Side-chain changes in a minibinder directed at a Micrococcaceae RidA family protein

The target is a RidA family protein from Micrococcaceae, modelled with this sequence: MRATNIISRIATDTAPPAAGPYAQAVRHGDLLYVSGQLPINPLTLRIESPTDASAQTRQVLDNVASILNHAGGSLQSVLKVTIFLTRIEDFADVNRIYEQVLGEDFPARSCIAVSALPHPDAVVEIEVTATLPSPVEVAL

The starting design is a minibinder of 87 residues: DDDDDEEEEERRRLEEAKRELEELRERLQKEYRRVRRMLNELESSGDDSPETKEILRILYKIYRKIDKGLGIVNAALQVLERALERQ

The site is largely helical. At one end, target Arg58, Asp62 and Arg96 offer charged side chains, which the binder's first helix meets with Arg36, Asn40 and Glu43. The second helix lays Tyr60 and Arg64 against the target stretch from Gln100 to Gly103 and hydrogen bonds to target Asp62 through Tyr63. Further along, binder Asp67, Leu70, Asn74 and Gln78 meet the target segment from Asn69 to Leu75.

Every structure and every effect on binding described here is a computed prediction, and none has been measured. Each variant is made from, and compared with, the best design so far, called the reference. All changes are in the binder.

1. Glu43Met replaces a first-helix glutamate that lies against target Arg58 and forms salt bridges with it and with target Arg96. The change is expected to reduce affinity greatly, and the binder can no longer be placed reliably on the target. Methionine offers similar reach without a charge, which suggests that these arginines need an acidic partner.

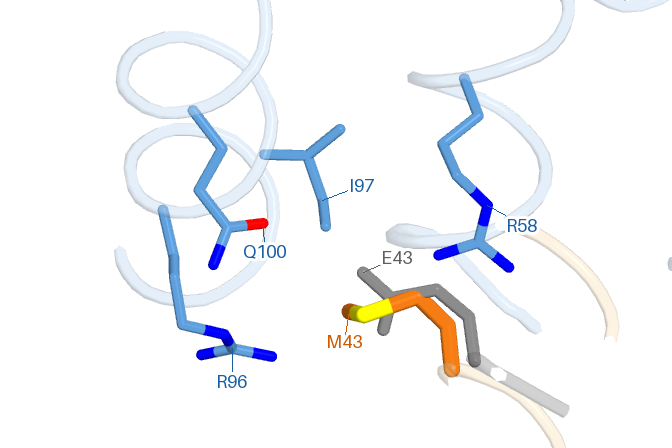
Glu43Met near target Arg58 and Arg96, with the old side chain in gray, the new one in orange and target residues in blue. Throughout, dashed lines are the polar contacts of just the one model drawn; the text goes by what most predictions agree on, which may be fewer bonds.

2. Leu77Ile alters a second-helix residue that has no consistent contact with the target. The change is predicted to be harmless but brings no gain, so the reference stays. Isoleucine likewise finds no steady partner, and exchanging similar hydrophobic residues here probably matters little.

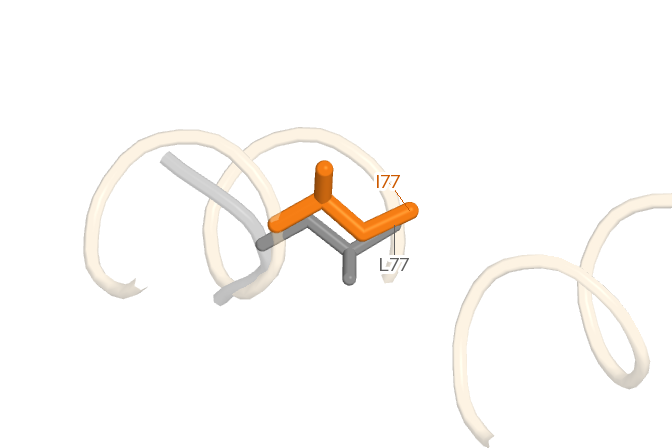
Leu77Ile, with no target residue near enough to be drawn.

3. Asn40Gln lengthens a first-helix amide that hydrogen bonds to target Arg58. This variant scores below the reference. Glutamine makes no lasting contact, and elsewhere binder Glu43 loses its salt bridge to target Arg96, while binder Gln78 loses its hydrogen bond to the backbone of target Ala71. The extra methylene may carry the amide past its partner and shift the binder.

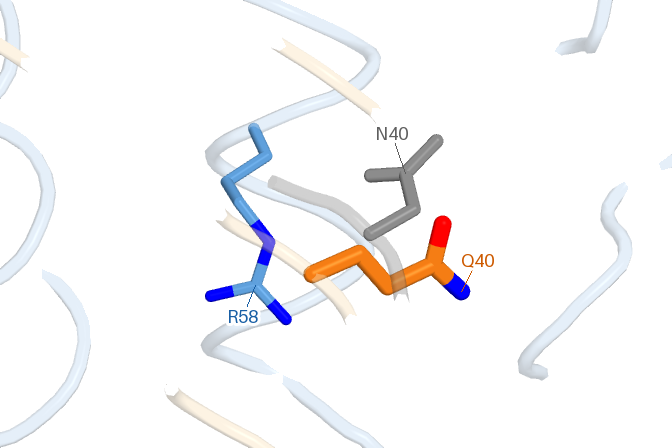
Asn40Gln beside target Arg58.

4. Arg13Glu+Glu43Met+Ile66Val changes Arg13 in the first helix and Ile66 in the second, neither steadily touching the target, along with the glutamate that pairs with target Arg58 and Arg96. The combination is predicted to be very harmful, and no dependable complex emerges. Since Glu43Met alone does the same, the lost carboxylate is a sufficient explanation, and the effects of the other changes remain unknown.

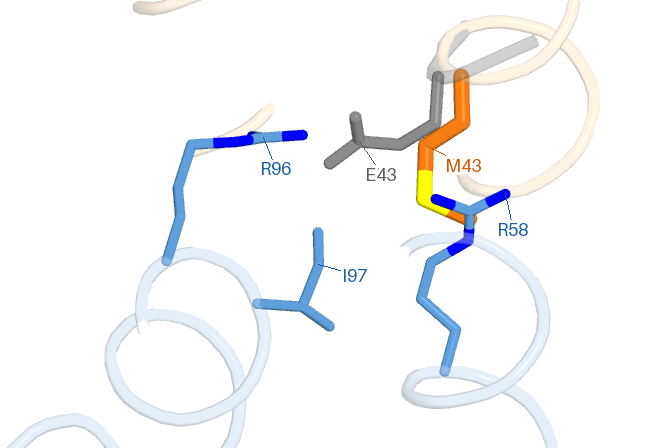
Glu43Met with target Arg58, Arg96 and Ile97, the variant superimposed on the reference pose.

5. Tyr63Ser shortens the second-helix residue that hydrogen bonds to target Asp62. The variant is predicted to bind much more weakly, and its position on the target becomes uncertain. Serine retains a hydroxyl but presumably holds it too close to the helix to reach the aspartate, while leaving the ring's space empty.

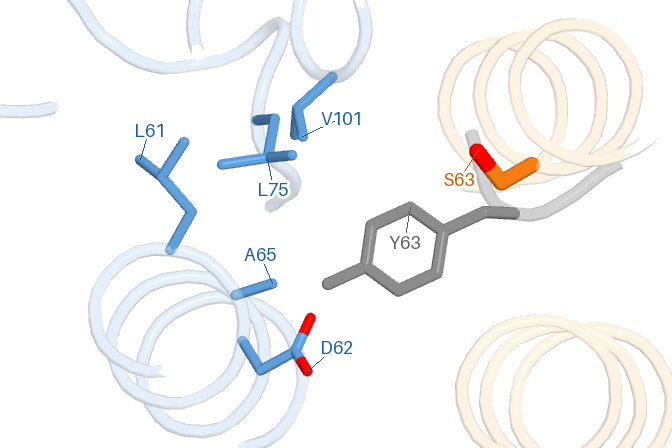
Tyr63Ser among target Leu61, Asp62, Ala65, Leu75 and Val101.

6. Tyr60Asp puts a small acid in place of the second-helix ring that rests on target Gln100 and Val101. It scores far below the reference, with no well-defined binding mode. Aspartate probably covers too little of this surface, and stripping water from a charge beside a valine is costly.

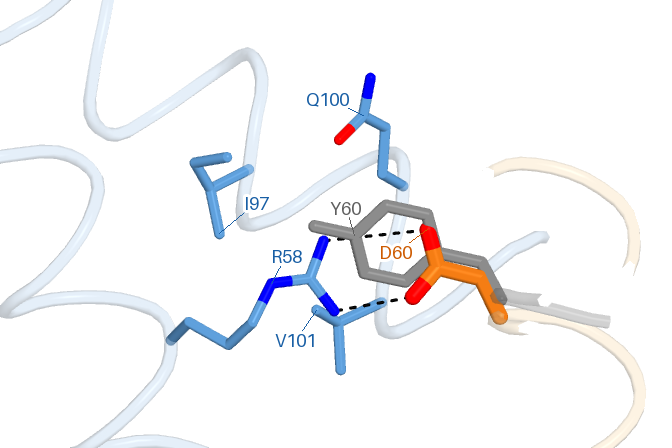
Tyr60Asp facing target Arg58, Ile97, Gln100 and Val101.

7. Ala75Val enlarges a second-helix residue that only grazes target Gly72. The change is expected to reduce affinity. Valine gains contact with target Pro135 and Val138, but the hydrogen bond from binder Gln78 to the backbone of target Ala71 disappears. The branched side chain may prop this end of the helix away from the target, costing more than the new packing returns.

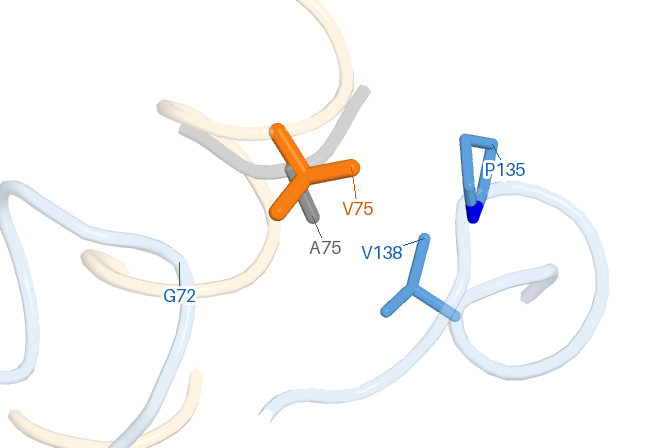
Ala75Val near target Gly72, Pro135 and Val138.

8. Tyr60Trp substitutes a larger aromatic residue for the tyrosine lying against target Gln100 and Val101. Much weaker binding is predicted, and the complex is too uncertain for contacts to be assigned. Aromatic character alone seems insufficient, perhaps because the indole is too broad for the space.

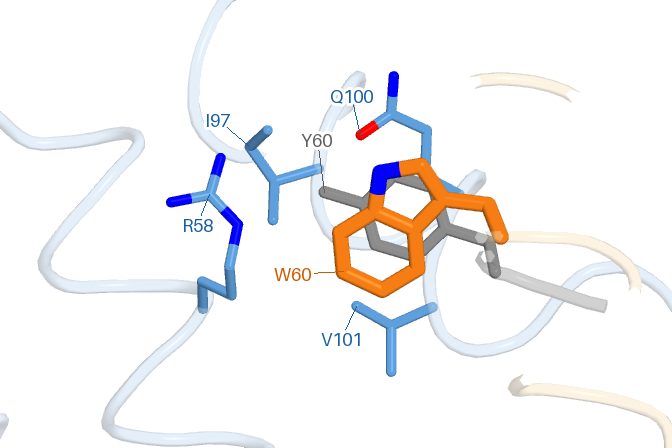
Tyr60Trp with target Arg58, Ile97, Gln100 and Val101.

9. Tyr63Leu exchanges the tyrosine bonded to target Asp62 for a medium-sized hydrophobic residue. This is predicted to be strongly harmful and leaves the binder without a reliable placement. Taken with the serine variant, it suggests that neither a hydroxyl nor hydrophobic bulk suffices alone, and that the position needs a ring holding its hydroxyl out toward the aspartate.

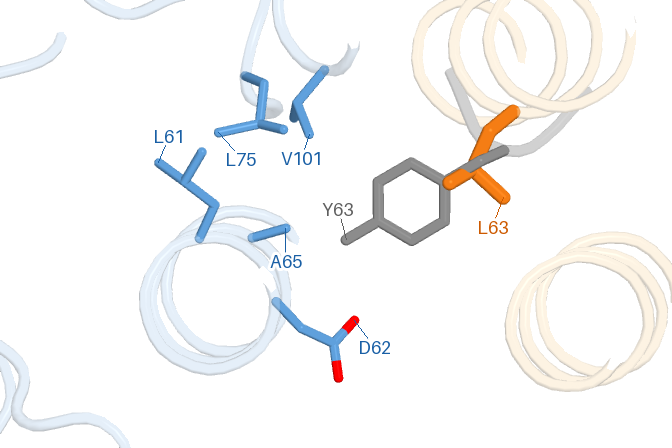
Tyr63Leu surrounded by target Leu61, Asp62, Ala65, Leu75 and Val101.

10. Tyr60His+Asp67Glu+Leu70Phe reworks the contact face of the second helix. In the reference, Tyr60 rests on target Gln100 and Val101, and Leu70 on target Asn69. Binder Asp67 sits against target Ser74 and Leu75, hydrogen bonding to target Asn69 and the Leu75 backbone. The variant scores far below the reference and yields no trustworthy complex. A smaller ring, a longer acid or a bulkier hydrophobe could each disturb the fit, and their effects cannot be separated.

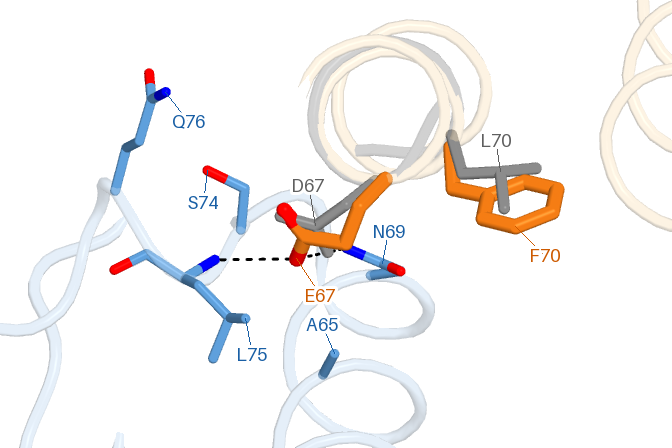
Asp67Glu+Leu70Phe near target Ala65, Asn69, Ser74, Leu75 and Gln76.

11. Asn40His introduces an imidazole where the asparagine hydrogen bonds to target Arg58. A large loss of affinity is expected, and the binder's orientation is unresolved. Together with the glutamine result, this hints that side chains larger than asparagine fit poorly beside the arginine.

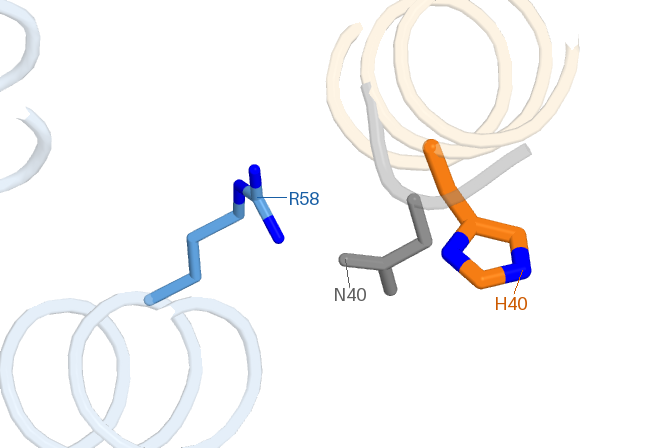
Asn40His next to target Arg58.

12. Arg64Asp+Gly71Phe+Gln78Asn alters the second helix. Binder Arg64 hydrogen bonds to the backbone of target Gln100 and lies along target Val101, Leu102 and Gly103. Binder Gly71 skims target Asn69, Gly72 and Gly73, while binder Gln78 bonds to the backbone of target Ala71. The variant is predicted to bind far more weakly, with no credible arrangement on the target. Phenylalanine may crowd the target loop, and the shorter residues may miss their backbone partners, but no single change can be blamed.

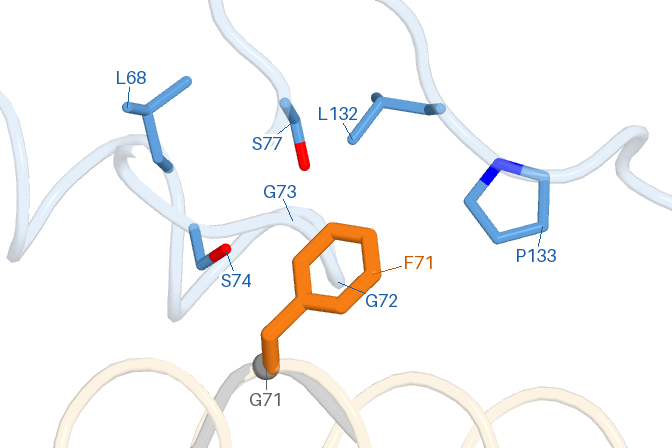
Gly71Phe near target Leu68, Gly72, Gly73 and Ser74, the variant superimposed on the reference pose.

13. Arg37Lys+Asn40Asp+Arg82Val spans both helices. Binder Arg37 has no steady partner on the target, Asn40 hydrogen bonds to target Arg58, and Arg82 brushes target Pro135. The combination is expected to enhance affinity and becomes the reference. Asp40 forms a salt bridge with target Arg58, whereas Lys37 and Val82 make no consistent contact. Aspartate adds a complementary charge at the size of asparagine, a plausible source of the gain, although no variant isolates it.

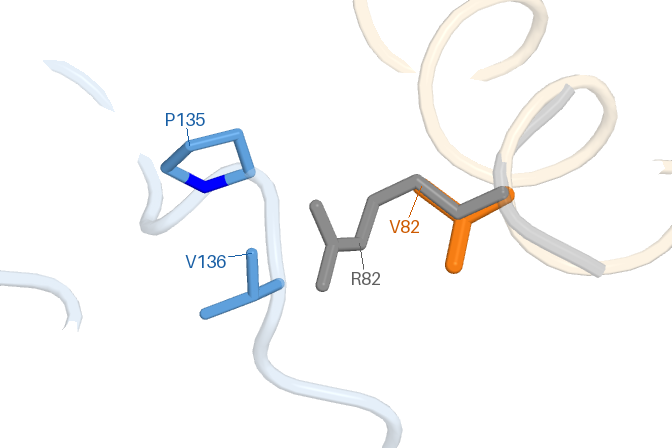
Arg82Val beside target Pro135 and Val136.

14. Tyr60Met places a flexible hydrophobic chain where the ring meets target Gln100 and Val101. It is predicted to be very harmful, and no settled binding mode remains. The likely reason is that methionine cannot reproduce the flat, rigid face of tyrosine.

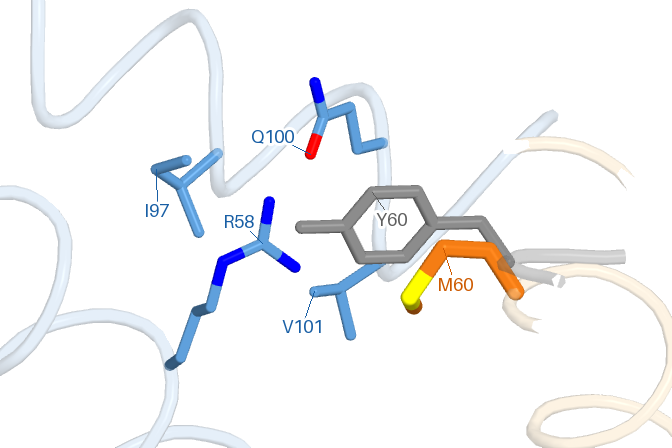
Tyr60Met opposite target Arg58, Ile97, Gln100 and Val101.

15. Tyr60Phe removes just the hydroxyl from the ring on target Gln100 and Val101. The variant scores below the reference. Phenylalanine keeps that packing, but the nearby salt bridges rearrange: binder Asp40 loses target Arg58, and binder Glu43 switches from target Arg96 to Arg58. The hydroxyl may therefore help to organize the charged cluster, while the ring supplies the fit.

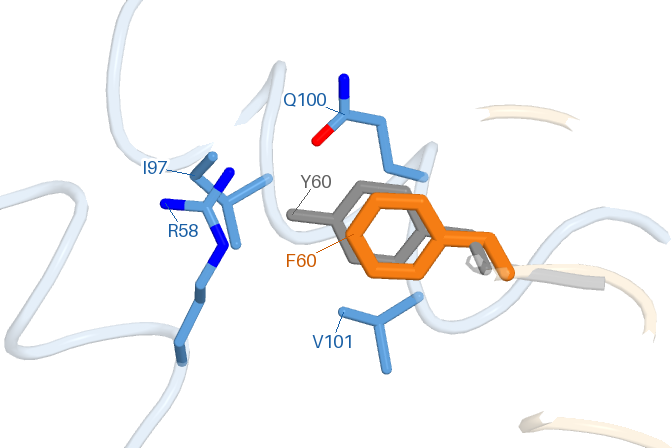
Tyr60Phe alongside target Arg58, Ile97, Gln100 and Val101.

16. Asn74Tyr replaces a second-helix amide that touches target Asn69 and hydrogen bonds to its backbone. The variant is predicted to bind more tightly and is carried forward as the reference. Tyrosine gives up the hydrogen bond but lies across target Asn69 and His70. The broader packing probably outweighs a polar bond for which water can compete.

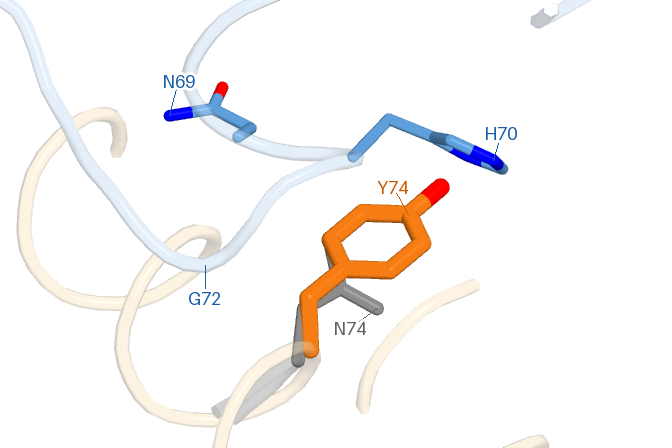
Asn74Tyr with target Asn69, His70 and Gly72.

17. Tyr32Arg changes a first-helix residue that, in the current reference, hydrogen bonds to target Asp62. The change is predicted to be helpful and enters the reference. Arginine forms a salt bridge with target Asp62 and hydrogen bonds to target Ser66 and Asn69. Its long chain and guanidinium group appear well suited to neighbouring acceptors along a helix.

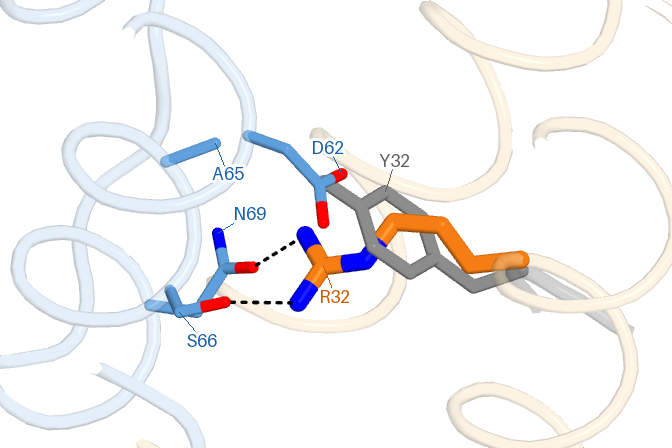
Tyr32Arg facing target Asp62, Ala65, Ser66 and Asn69.

18. Arg33Lys exchanges basic residues at a first-helix position in marginal contact with target Leu43. The variant scores level with the reference and is not retained. Lysine has no steady target contact, although binder Val79 now meets target Ala139. Both differences seem too peripheral to matter.

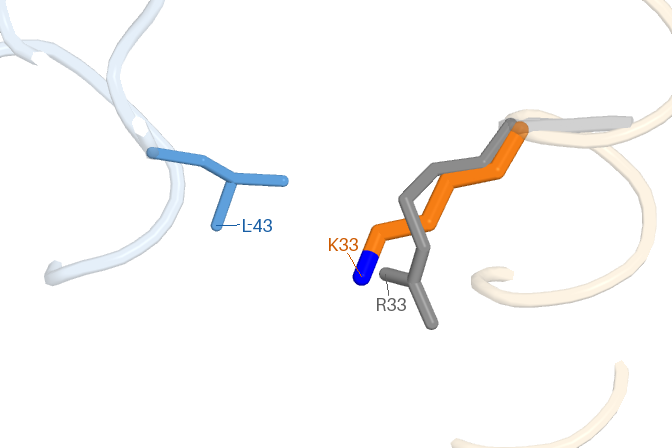
Arg33Lys near target Leu43.

19. Lys68Gln neutralizes a second-helix residue that lightly contacts target Ser74 and Gln76. Predicted affinity is essentially unchanged, so the lysine stays. Glutamine rests against target Gln76 and hydrogen bonds to it. These contacts do not explain the lack of gain, though the new bond may merely replace one to water.

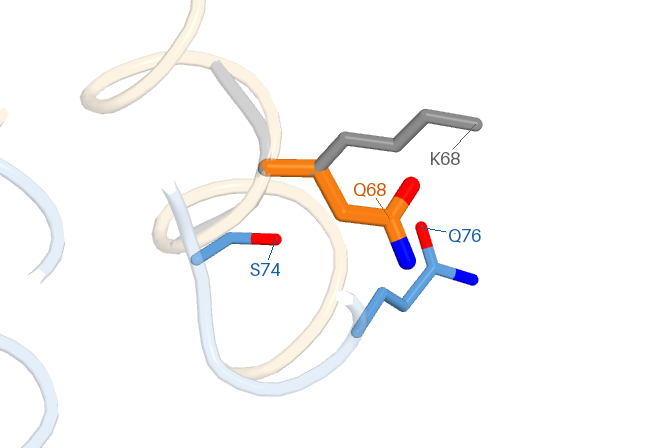
Lys68Gln beside target Ser74 and Gln76.

The best design overall is variant 17, which carries Tyr32Arg+Arg37Lys+Asn40Asp+Asn74Tyr+Arg82Val. It scores far above the starting design, and its interface is predicted with confidence.

Its sequence is: DDDDDEEEEERRRLEEAKRELEELRERLQKERRRVRKMLDELESSGDDSPETKEILRILYKIYRKIDKGLGIVYAALQVLEVALERQ

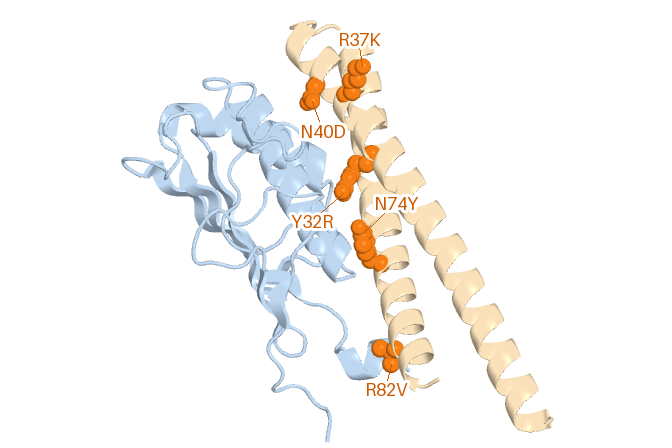
The whole final complex, with the target in pale blue, the binder in pale orange and the side chains that differ from the start as orange spheres.

Against this target, the predictions favor a first helix that complements the charges of the site. Binder Asp40 and Glu43 pair with target Arg58 and Arg96 respectively, while binder Arg32 and Arg36 pair with target Asp62. On the second helix they favor tyrosines: at position 60 against target Gln100 and Val101, at 63 reaching target Asp62, and at 74 across target Asn69 and His70. Binder Arg64, Asp67 and Gln78 bond to the target backbone, and in the final model Leu70 and Val82 touch target Asn69 and Ala139 respectively, though none of these is tested alone.

The predictions argue against trading the acid at binder position 43 for a hydrophobe, enlarging residue 40 or 75, or replacing the tyrosines at 60 and 63. Even phenylalanine falls short at position 60. Mild exchanges at binder positions 33, 68 and 77 make little difference. An added contact is thus no guarantee of a predicted gain, and the favored side chains are those that match a target charge or extend the packing while leaving the surrounding interface in place.